# Designing an antibody against a YolD-like protein

The surface this antibody covers, on a YolD-like family protein from Paenibacillus, runs from the acidic end of a helix, through a short loop, and across strands bearing aromatic, aliphatic and charged side chains.

Target sequence: MIRKVDKNLLKKVKCQVGNKSIVVRSKPQLSVVELQVIICAINKSIEDHSPLWLKVFYTNYDRVLHGIVMTADYQLQQIEFRNIRDQSEWVKIENILNII

Starting antibody Fv: VH: DVQLQESGPSLVKPSQTLSLTCSVTGDVDKRETWSWIRKFPGNRLEYMGYVAAKGSTRYNPSLKSRISITRDTSKNQYYLDLNSVTTEDTATYYCANYTGVYWGQGTLVTVSA VL: DIVLTQSPATLSVTPGNSVSLSCRASQSIEEYLHWYQQKSHESPRLLIKAANLLESGIPSRFSGSGSGTDFTLSINSVETEDFGMYFCQQLYSFPLTFGGGTKLEIK

Predicted structure:
Amino acid sequence: MIRKVDKNLLKKVKCQVGNKSIVVRSKPQLSVVELQVIICAINKSIEDHSPLWLKVFYTNYDRVLHGIVMTADYQLQQIEFRNIRDQSEWVKIENILNII
Amino acid sequence: DVQLQESGPSLVKPSQTLSLTCSVTGDVDKRETWSWIRKFPGNRLEYMGYVAAKGSTRYNPSLKSRISITRDTSKNQYYLDLNSVTTEDTATYYCANYTGVYWGQGTLVTVSA
Amino acid sequence: DIVLTQSPATLSVTPGNSVSLSCRASQSIEEYLHWYQQKSHESPRLLIKAANLLESGIPSRFSGSGSGTDFTLSINSVETEDFGMYFCQQLYSFPLTFGGGTKLEIK
């Protein structure tokens, strides 16, 4: 059974810093099945050199990344992603929330 | 250094299949993803779909099951088939690479009884 | 589908003057917008990638700005070779979509 990532799990968390409260976003936990779907999509993009849209967790807000996965480093759990600006960036697999 | 050329019939009758070929010459990256785009009378552009290096495709839902994009990488040729055409499919058809850097010259296809 | 609305539909300008062309998206598309030029009887020509990145070989009088929903293509000191159609394209979600175009013509 394959389940979608619940996008509403990306909720802000309040914490205390000195005498102030600040809001810190936290990542949802992905199930094993959800992670397998993401890994399969990564591998298909590498093999087929095909476009992929990733929803990626960032501290302030989620971003959509559009591009192609060039390589994967499973020891460091990150992918090399070639974006539509023809620039490469490394994306931590743990920060990938969904394949769109 | 990369050149694209669309070829195929300029006149197609309603209900027939429109078939076009994109031939790519020059320093061609065989891992490139190739797109078909069409421009209707009145300058409206529509992205039709793409085919990736090993043949996976994605099609504009507006075309539903009428569209097929395929490739023959050994020939550097990329194909568009559009089934069951109507006069509304009259347009100039372009092939391009996915990033939009290289475009063919375009070929006008008229659908008319 | 994400709708891109370009304005004005037609823009008349005297060579030497500067112009700005607008593209507005129906929802945020972040910076995922390309700009193309298409002259009569020619193929589209990529000018600007990702809202503001000038494509190799494009004159520096072209520039792009904006993010989210409102985008601008600027041409500083329009030259006679610049007349023609201009289209924006969003790459934020599939299907990729184009704006309706702005015709830049001589005044």

All structures and binding effects here are computed, not measured, and may be mistaken. Each candidate modifies the best design so far, the incumbent. Numbering is sequential along each chain. Antibody residues are marked heavy or light, and all others belong to the target.

## 1. Light Y32S

Problem: Light Tyr32, in CDR-L1, hydrogen-bonds to the Val64 backbone and rests against Val64 and Ile84. What does Y32S do to affinity?

Solution: It raises predicted affinity, making this candidate the incumbent. Serine only grazes Ile84, but light His34 and Ala50 now reach that residue, and light Leu96 meets Trp53. Removing the ring may let the light chain settle closer, outweighing lost polar contacts with His49 and Arg63.

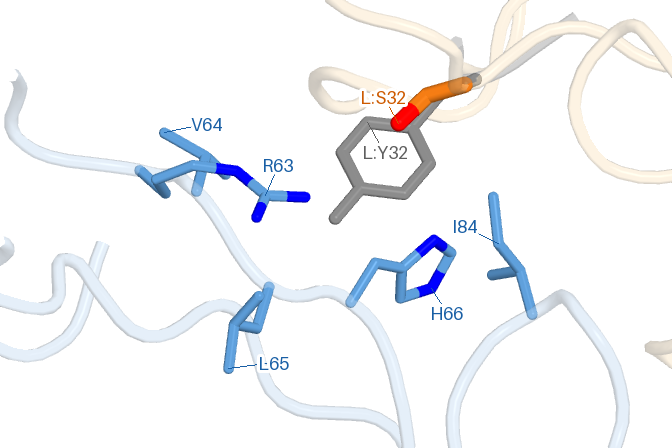
Light Y32S near Val64 and Ile84, with the old side chain gray, the new one orange and target residues blue. In every panel, a dashed line is a polar contact in that particular model; the text goes by what most predictions agree on, which may be fewer bonds.

## 2. Heavy R58L

Problem: Heavy Arg58, in CDR-H2, just brushes Trp53 and Ile100. Is binding lost with R58L?

Solution: Yes, predicted binding declines sharply, so arginine stays. Leucine makes no lasting target contact, though losing such faint contacts hardly explains so large a drop.

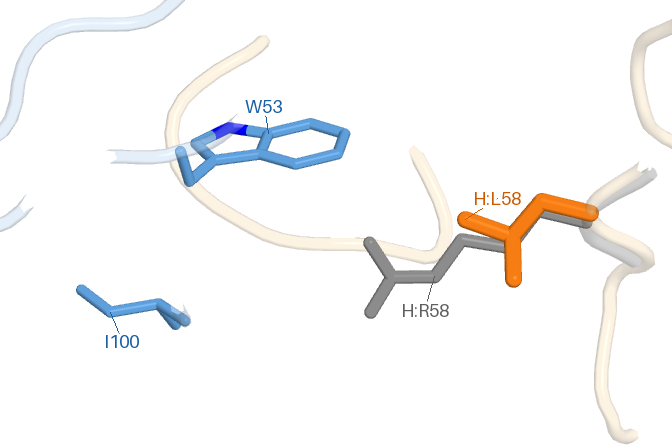
Heavy R58L with target Trp53 and Ile100.

## 3. Heavy S56N

Problem: Heavy Ser56, in CDR-H2, hydrogen-bonds to Asp48 through both backbone and side chain. After S56N, how well does the antibody bind?

Solution: It is predicted to bind less well, and serine stays. Asparagine bonds to Ser50 instead, and heavy Ala53 also loses its bonds to Asp48. New contacts with His49 and Met70 apparently cannot replace that network.

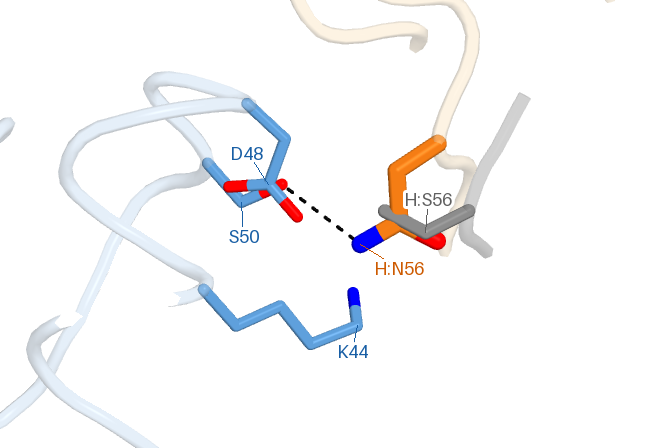
Heavy S56N with target Lys44, Asp48 and Ser50.

## 4. Light Y92F

Problem: Light Tyr92, in CDR-L3, lies against Val64, and its backbone hydrogen-bonds to Trp53. How does Y92F affect affinity?

Solution: It greatly reduces predicted affinity and is dropped. Both contacts survive, while heavy Thr33 loses its bond to the His49 backbone. The missing hydroxyl seems important, but the contacts do not show why.

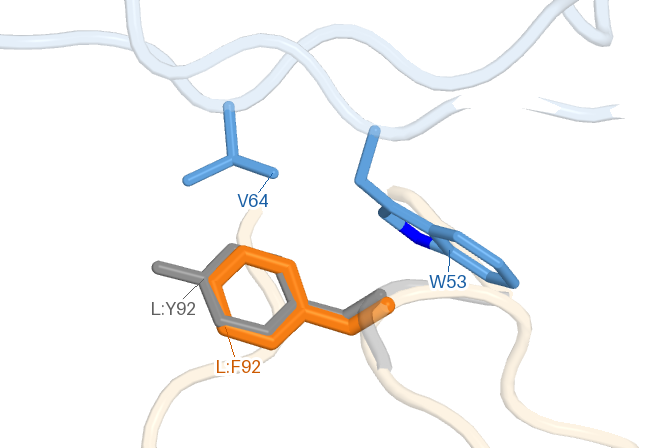
Light Y92F with target Trp53 and Val64.

## 5. Heavy R31S

Problem: Heavy Arg31, in CDR-H1, leans on His49. Does R31S cost any binding?

Solution: No, modelled binding is roughly preserved, and the incumbent stands. Serine still touches His49, suggesting that this contact needs neither length nor charge.

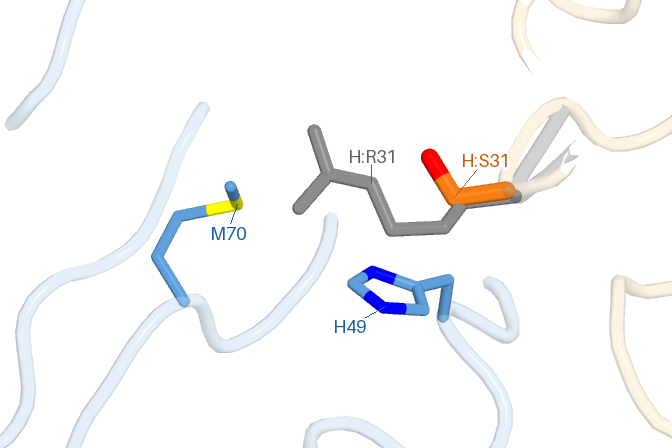
Heavy R31S with target His49 and Met70.

## 6. Heavy A53Y

Problem: The backbone of heavy Ala53, in CDR-H2, hydrogen-bonds to the backbone and side chain of Asp48. How well does the antibody bind after A53Y?

Solution: Better than before, by prediction, so this becomes the incumbent. Tyrosine keeps both bonds, and heavy Arg31 regains one to His49, although heavy Thr33 leaves Pro51 and heavy Ser56 loses its backbone bond to Asp48. The ring adds no clear contact, so its benefit may be indirect.

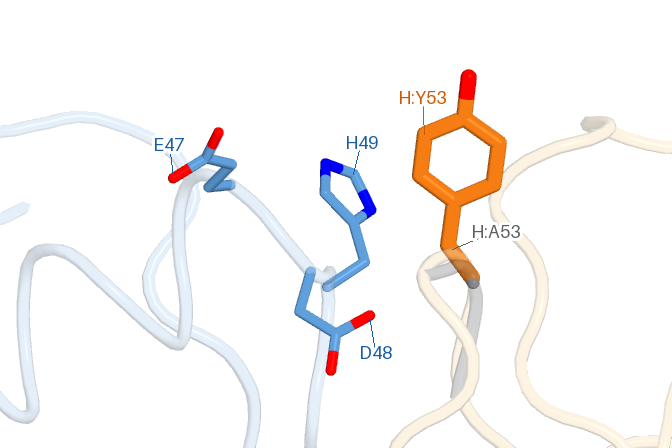
Heavy A53Y with target Glu47, Asp48 and His49.

## 7. Heavy R31K

Problem: Heavy Arg31 now both touches and hydrogen-bonds to His49. What does R31K do to affinity?

Solution: It leaves predicted affinity about the same and is not adopted. Lysine touches His49 without the hydrogen bond, which therefore seems to contribute little.

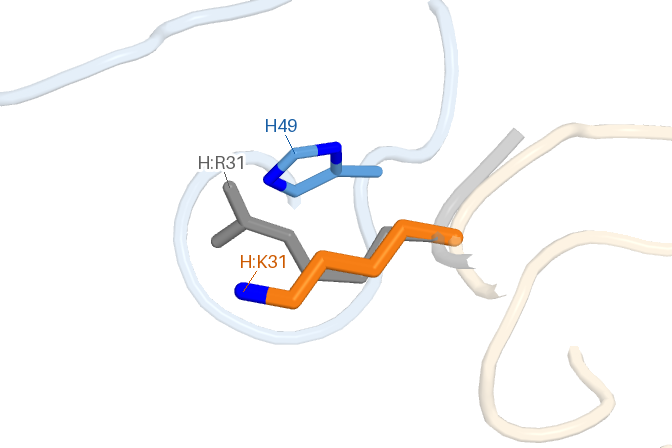
Heavy R31K with target His49.

## 8. Light Y92V

Problem: Light Tyr92 still contacts Val64 and bonds to Trp53 through its backbone. Is binding lost with Y92V?

Solution: Yes, computed binding falls steeply, and tyrosine stays. Valine, like phenylalanine, retains both contacts. Both lack the phenolic hydroxyl, so the complete tyrosine may support the loop's shape.

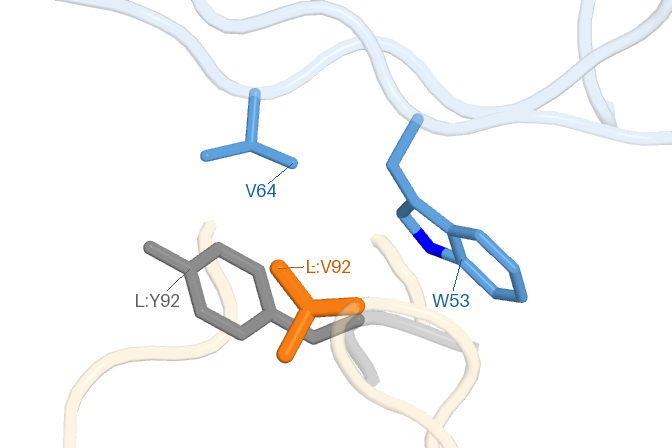
Light Y92V with target Trp53 and Val64.

## 9. Heavy R31K and T33V, light N52D and L53T

Problem: In CDR-H1, heavy Arg31 hydrogen-bonds to His49, and heavy Thr33 to that residue's backbone. In CDR-L2, light Asn52 hydrogen-bonds to Arg85, and light Leu53 lies against it. After heavy R31K and T33V with light N52D and L53T, how well does the antibody bind?

Solution: It is expected to bind better, and all four substitutions enter the incumbent. Heavy Lys31 touches His49, while heavy Val33 trades a hydrogen bond for packing against His49 and Pro51. Light Asp52 forms a salt bridge with Arg85 as light Glu31 loses one, and light Thr53 both touches and hydrogen-bonds to Arg85. A nonpolar partner for proline and polar partners for arginine plausibly help, but no single substitution can take the credit.

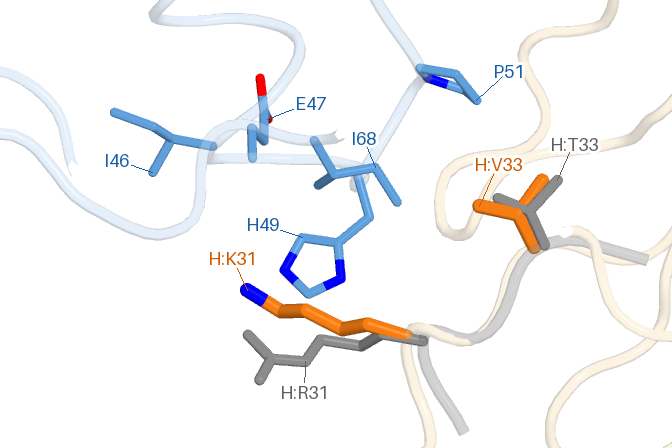
Heavy R31K and T33V with target His49 and Pro51.

## 10. Light K49Q

Problem: Light Lys49, in the framework, rests on Arg85 and hydrogen-bonds to its backbone. What does K49Q do to affinity?

Solution: It reduces predicted affinity, so lysine stays. Glutamine still touches Arg85 but bonds to Asp86 instead, as heavy Thr99 now also does. The lost backbone bond, or the positive charge near Asp86, may be worth more than these gains.

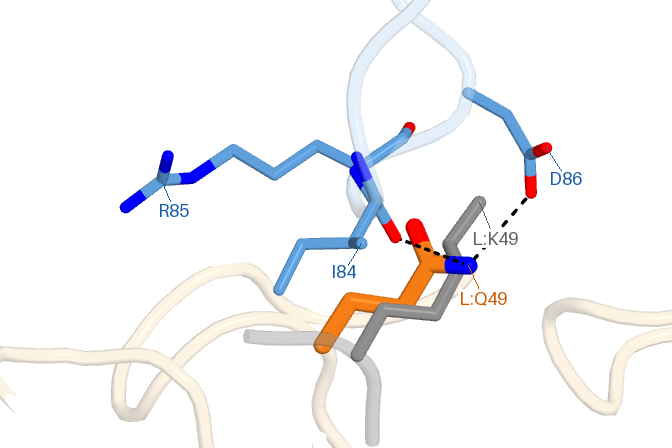
Light K49Q with target Ile84, Arg85 and Asp86.

## 11. Heavy K31T

Problem: Heavy Lys31 sits against His49. Does binding suffer with K31T?

Solution: Yes, predicted binding declines, and the incumbent stands. Threonine touches His49 and Met70, but heavy Tyr53 loses its backbone bond to Asp48, and light Glu55 nears the like-charged Asp86. Since serine was tolerated earlier, branching close to the backbone is a likelier cause than shortness.

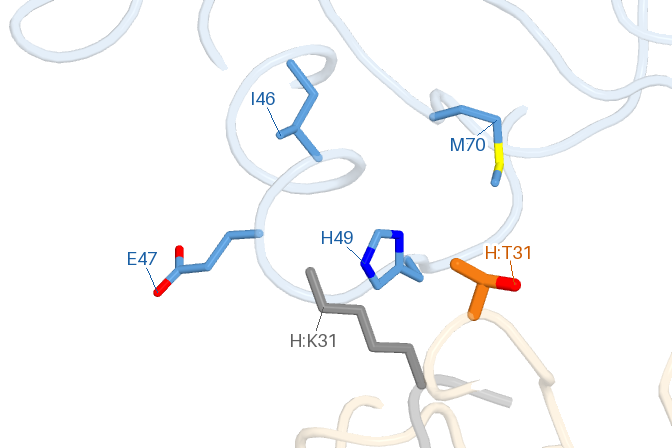
Heavy K31T with target His49 and Met70.

## 12. Heavy K31R

Problem: Heavy Lys31 has His49 as its only target partner. How well does the antibody bind after K31R?

Solution: About as well as before, by prediction, so lysine remains. Arginine keeps the contact, and backbone hydrogen bonds appear to His49 and, from heavy Tyr53 and Lys54, to Asp48. The two long, basic side chains seem interchangeable despite these extra bonds.

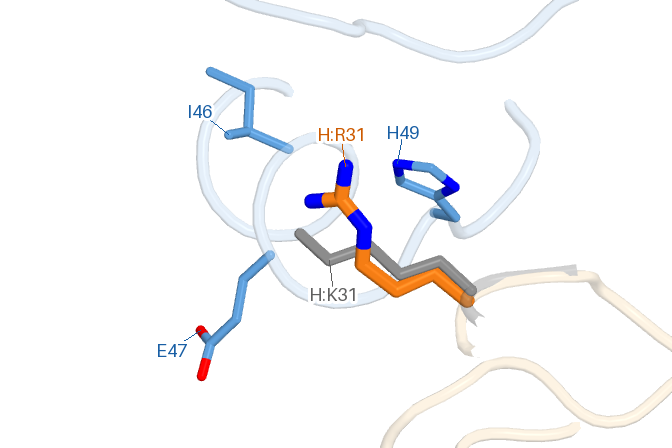
Heavy K31R with target Ile46, Glu47 and His49.

## 13. Heavy K54V

Problem: Heavy Lys54, in CDR-H2, lies along Glu47 and Asp48. How does K54V change affinity?

Solution: It reduces predicted affinity severely and is discarded. Valine reaches only Asp48, while heavy Ala52 and Tyr53 stop packing against that residue. This acidic helix end probably favors lysine's reach and positive charge.

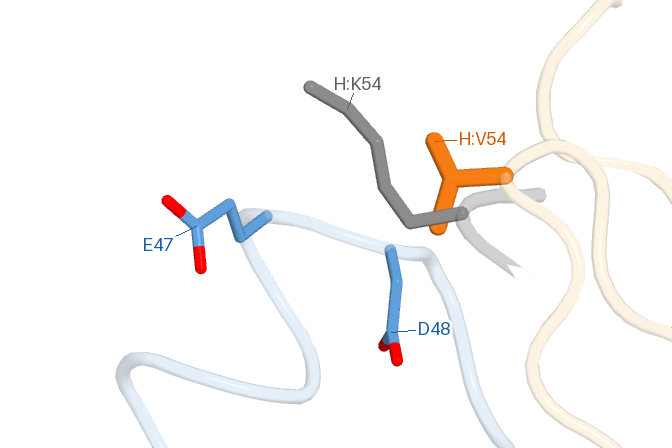
Heavy K54V with target Glu47 and Asp48.

## 14. Heavy S56N

Problem: Heavy Ser56 now bonds to Asp48 through its side chain alone. Is binding lost with S56N in this setting?

Solution: No, predicted binding is about the same, and serine is retained. Asparagine moves against Lys44, and heavy Tyr53 keeps its backbone bond to Asp48. That surviving anchor may explain the difference from candidate 3.

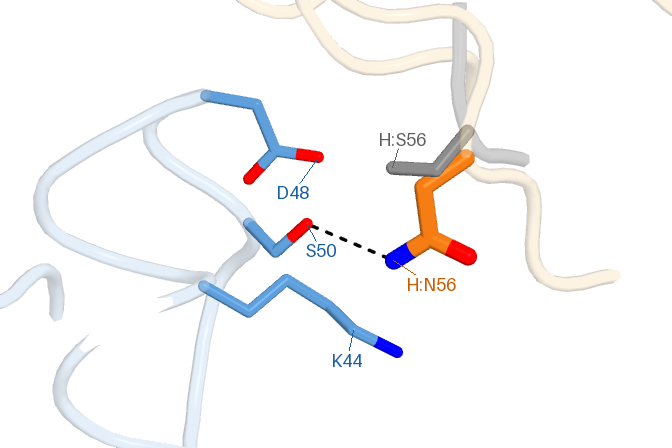
Heavy S56N with target Lys44, Asp48 and Ser50.

## 15. Heavy K31F, Y50K and Y53F, light E30H

Problem: Heavy Lys31 touches His49, heavy Tyr50 in CDR-H2 covers Pro51, and heavy Tyr53 holds Asp48. Light Glu30, in CDR-L1, contacts Arg63 and Val64, bonding to the latter's backbone. After heavy K31F, Y50K and Y53F with light E30H, how well does the antibody bind?

Solution: It is predicted to bind far less well, and none of the four is kept. The antibody cannot be placed reliably, so its new contacts are unknown. Replacing a ring with a charge beside Pro51 could be costly, but the effects cannot be separated.

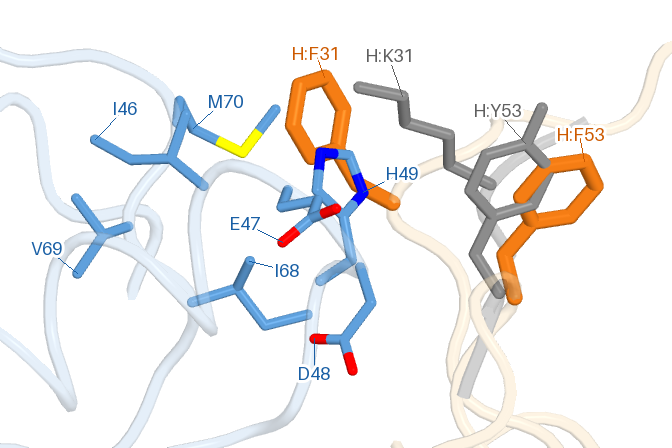
Heavy K31F and Y53F laid onto the incumbent's pose, with target Asp48, His49 and Met70.

## 16. Heavy Y53S

Problem: Heavy Tyr53 rests against Asp48, and their backbones share a hydrogen bond. What does Y53S do to affinity?

Solution: It lowers predicted affinity, so tyrosine stays. Serine keeps that bond and adds others to Asp48 and His49, but packing around Asp48 thins and light Glu55 approaches Asp86. With alanine and serine both trailing tyrosine, bulk appears useful here.

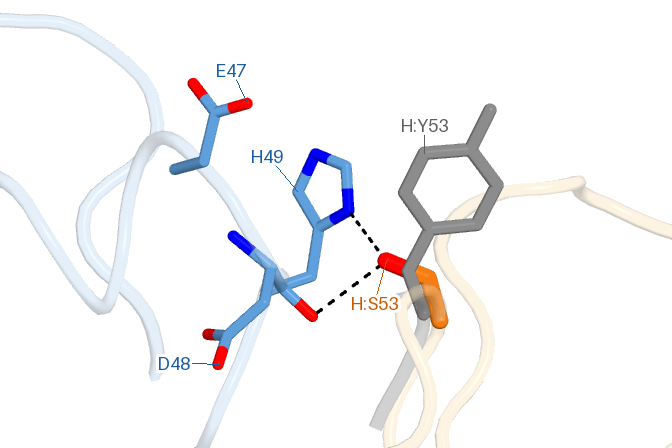
Heavy Y53S with target Glu47, Asp48 and His49.

## What the target wants

The best design is candidate 9, predicted to bind far better than the start, with a confidently modelled interface. It carries heavy R31K, T33V and A53Y, and light Y32S, N52D and L53T.

Final sequence: VH: DVQLQESGPSLVKPSQTLSLTCSVTGDVDKKEVWSWIRKFPGNRLEYMGYVAYKGSTRYNPSLKSRISITRDTSKNQYYLDLNSVTTEDTATYYCANYTGVYWGQGTLVTVSA VL: DIVLTQSPATLSVTPGNSVSLSCRASQSIEESLHWYQQKSHESPRLLIKAADTLESGIPSRFSGSGSGTDFTLSINSVETEDFGMYFCQQLYSFPLTFGGGTKLEIK

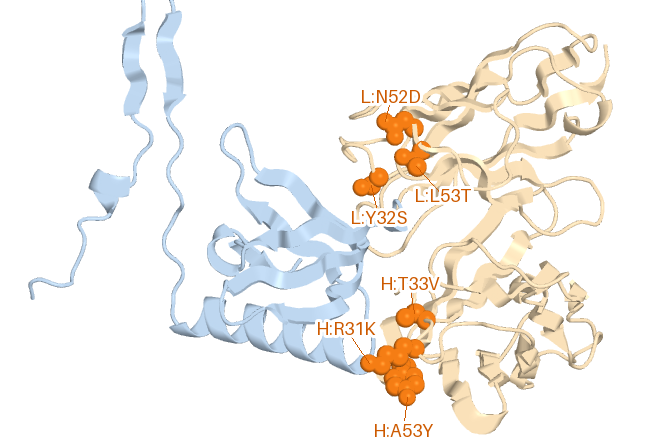
The final complex, with the target pale blue, the antibody pale orange and side chains that differ from the start as orange spheres.

At Glu47 and Asp48, the predictions favor bulky heavy Tyr53 with its backbone bond intact, and long, positive heavy Lys54. Heavy Val33, Tyr50 and Tyr98 give Pro51 nonpolar cover. Against His49, heavy position 31 accepts lysine, arginine or, in an earlier design, serine.

Along the strands, light Leu91, Tyr92, Phe94 and Leu96 cover Trp53, Val64 and His66, while a small residue at light position 32 seems to let neighbours reach Ile84. Around Arg85, the favored arrangement combines acidic light Asp52, polar light Thr53 and light Lys49 bonded to the target backbone.

The predictions argue against threonine at heavy position 31, a small residue at heavy position 53, and neutral replacements for heavy Lys54 or light Lys49. They also strongly favor keeping light Tyr92 and heavy Arg58, both of which matter more than their contacts suggest.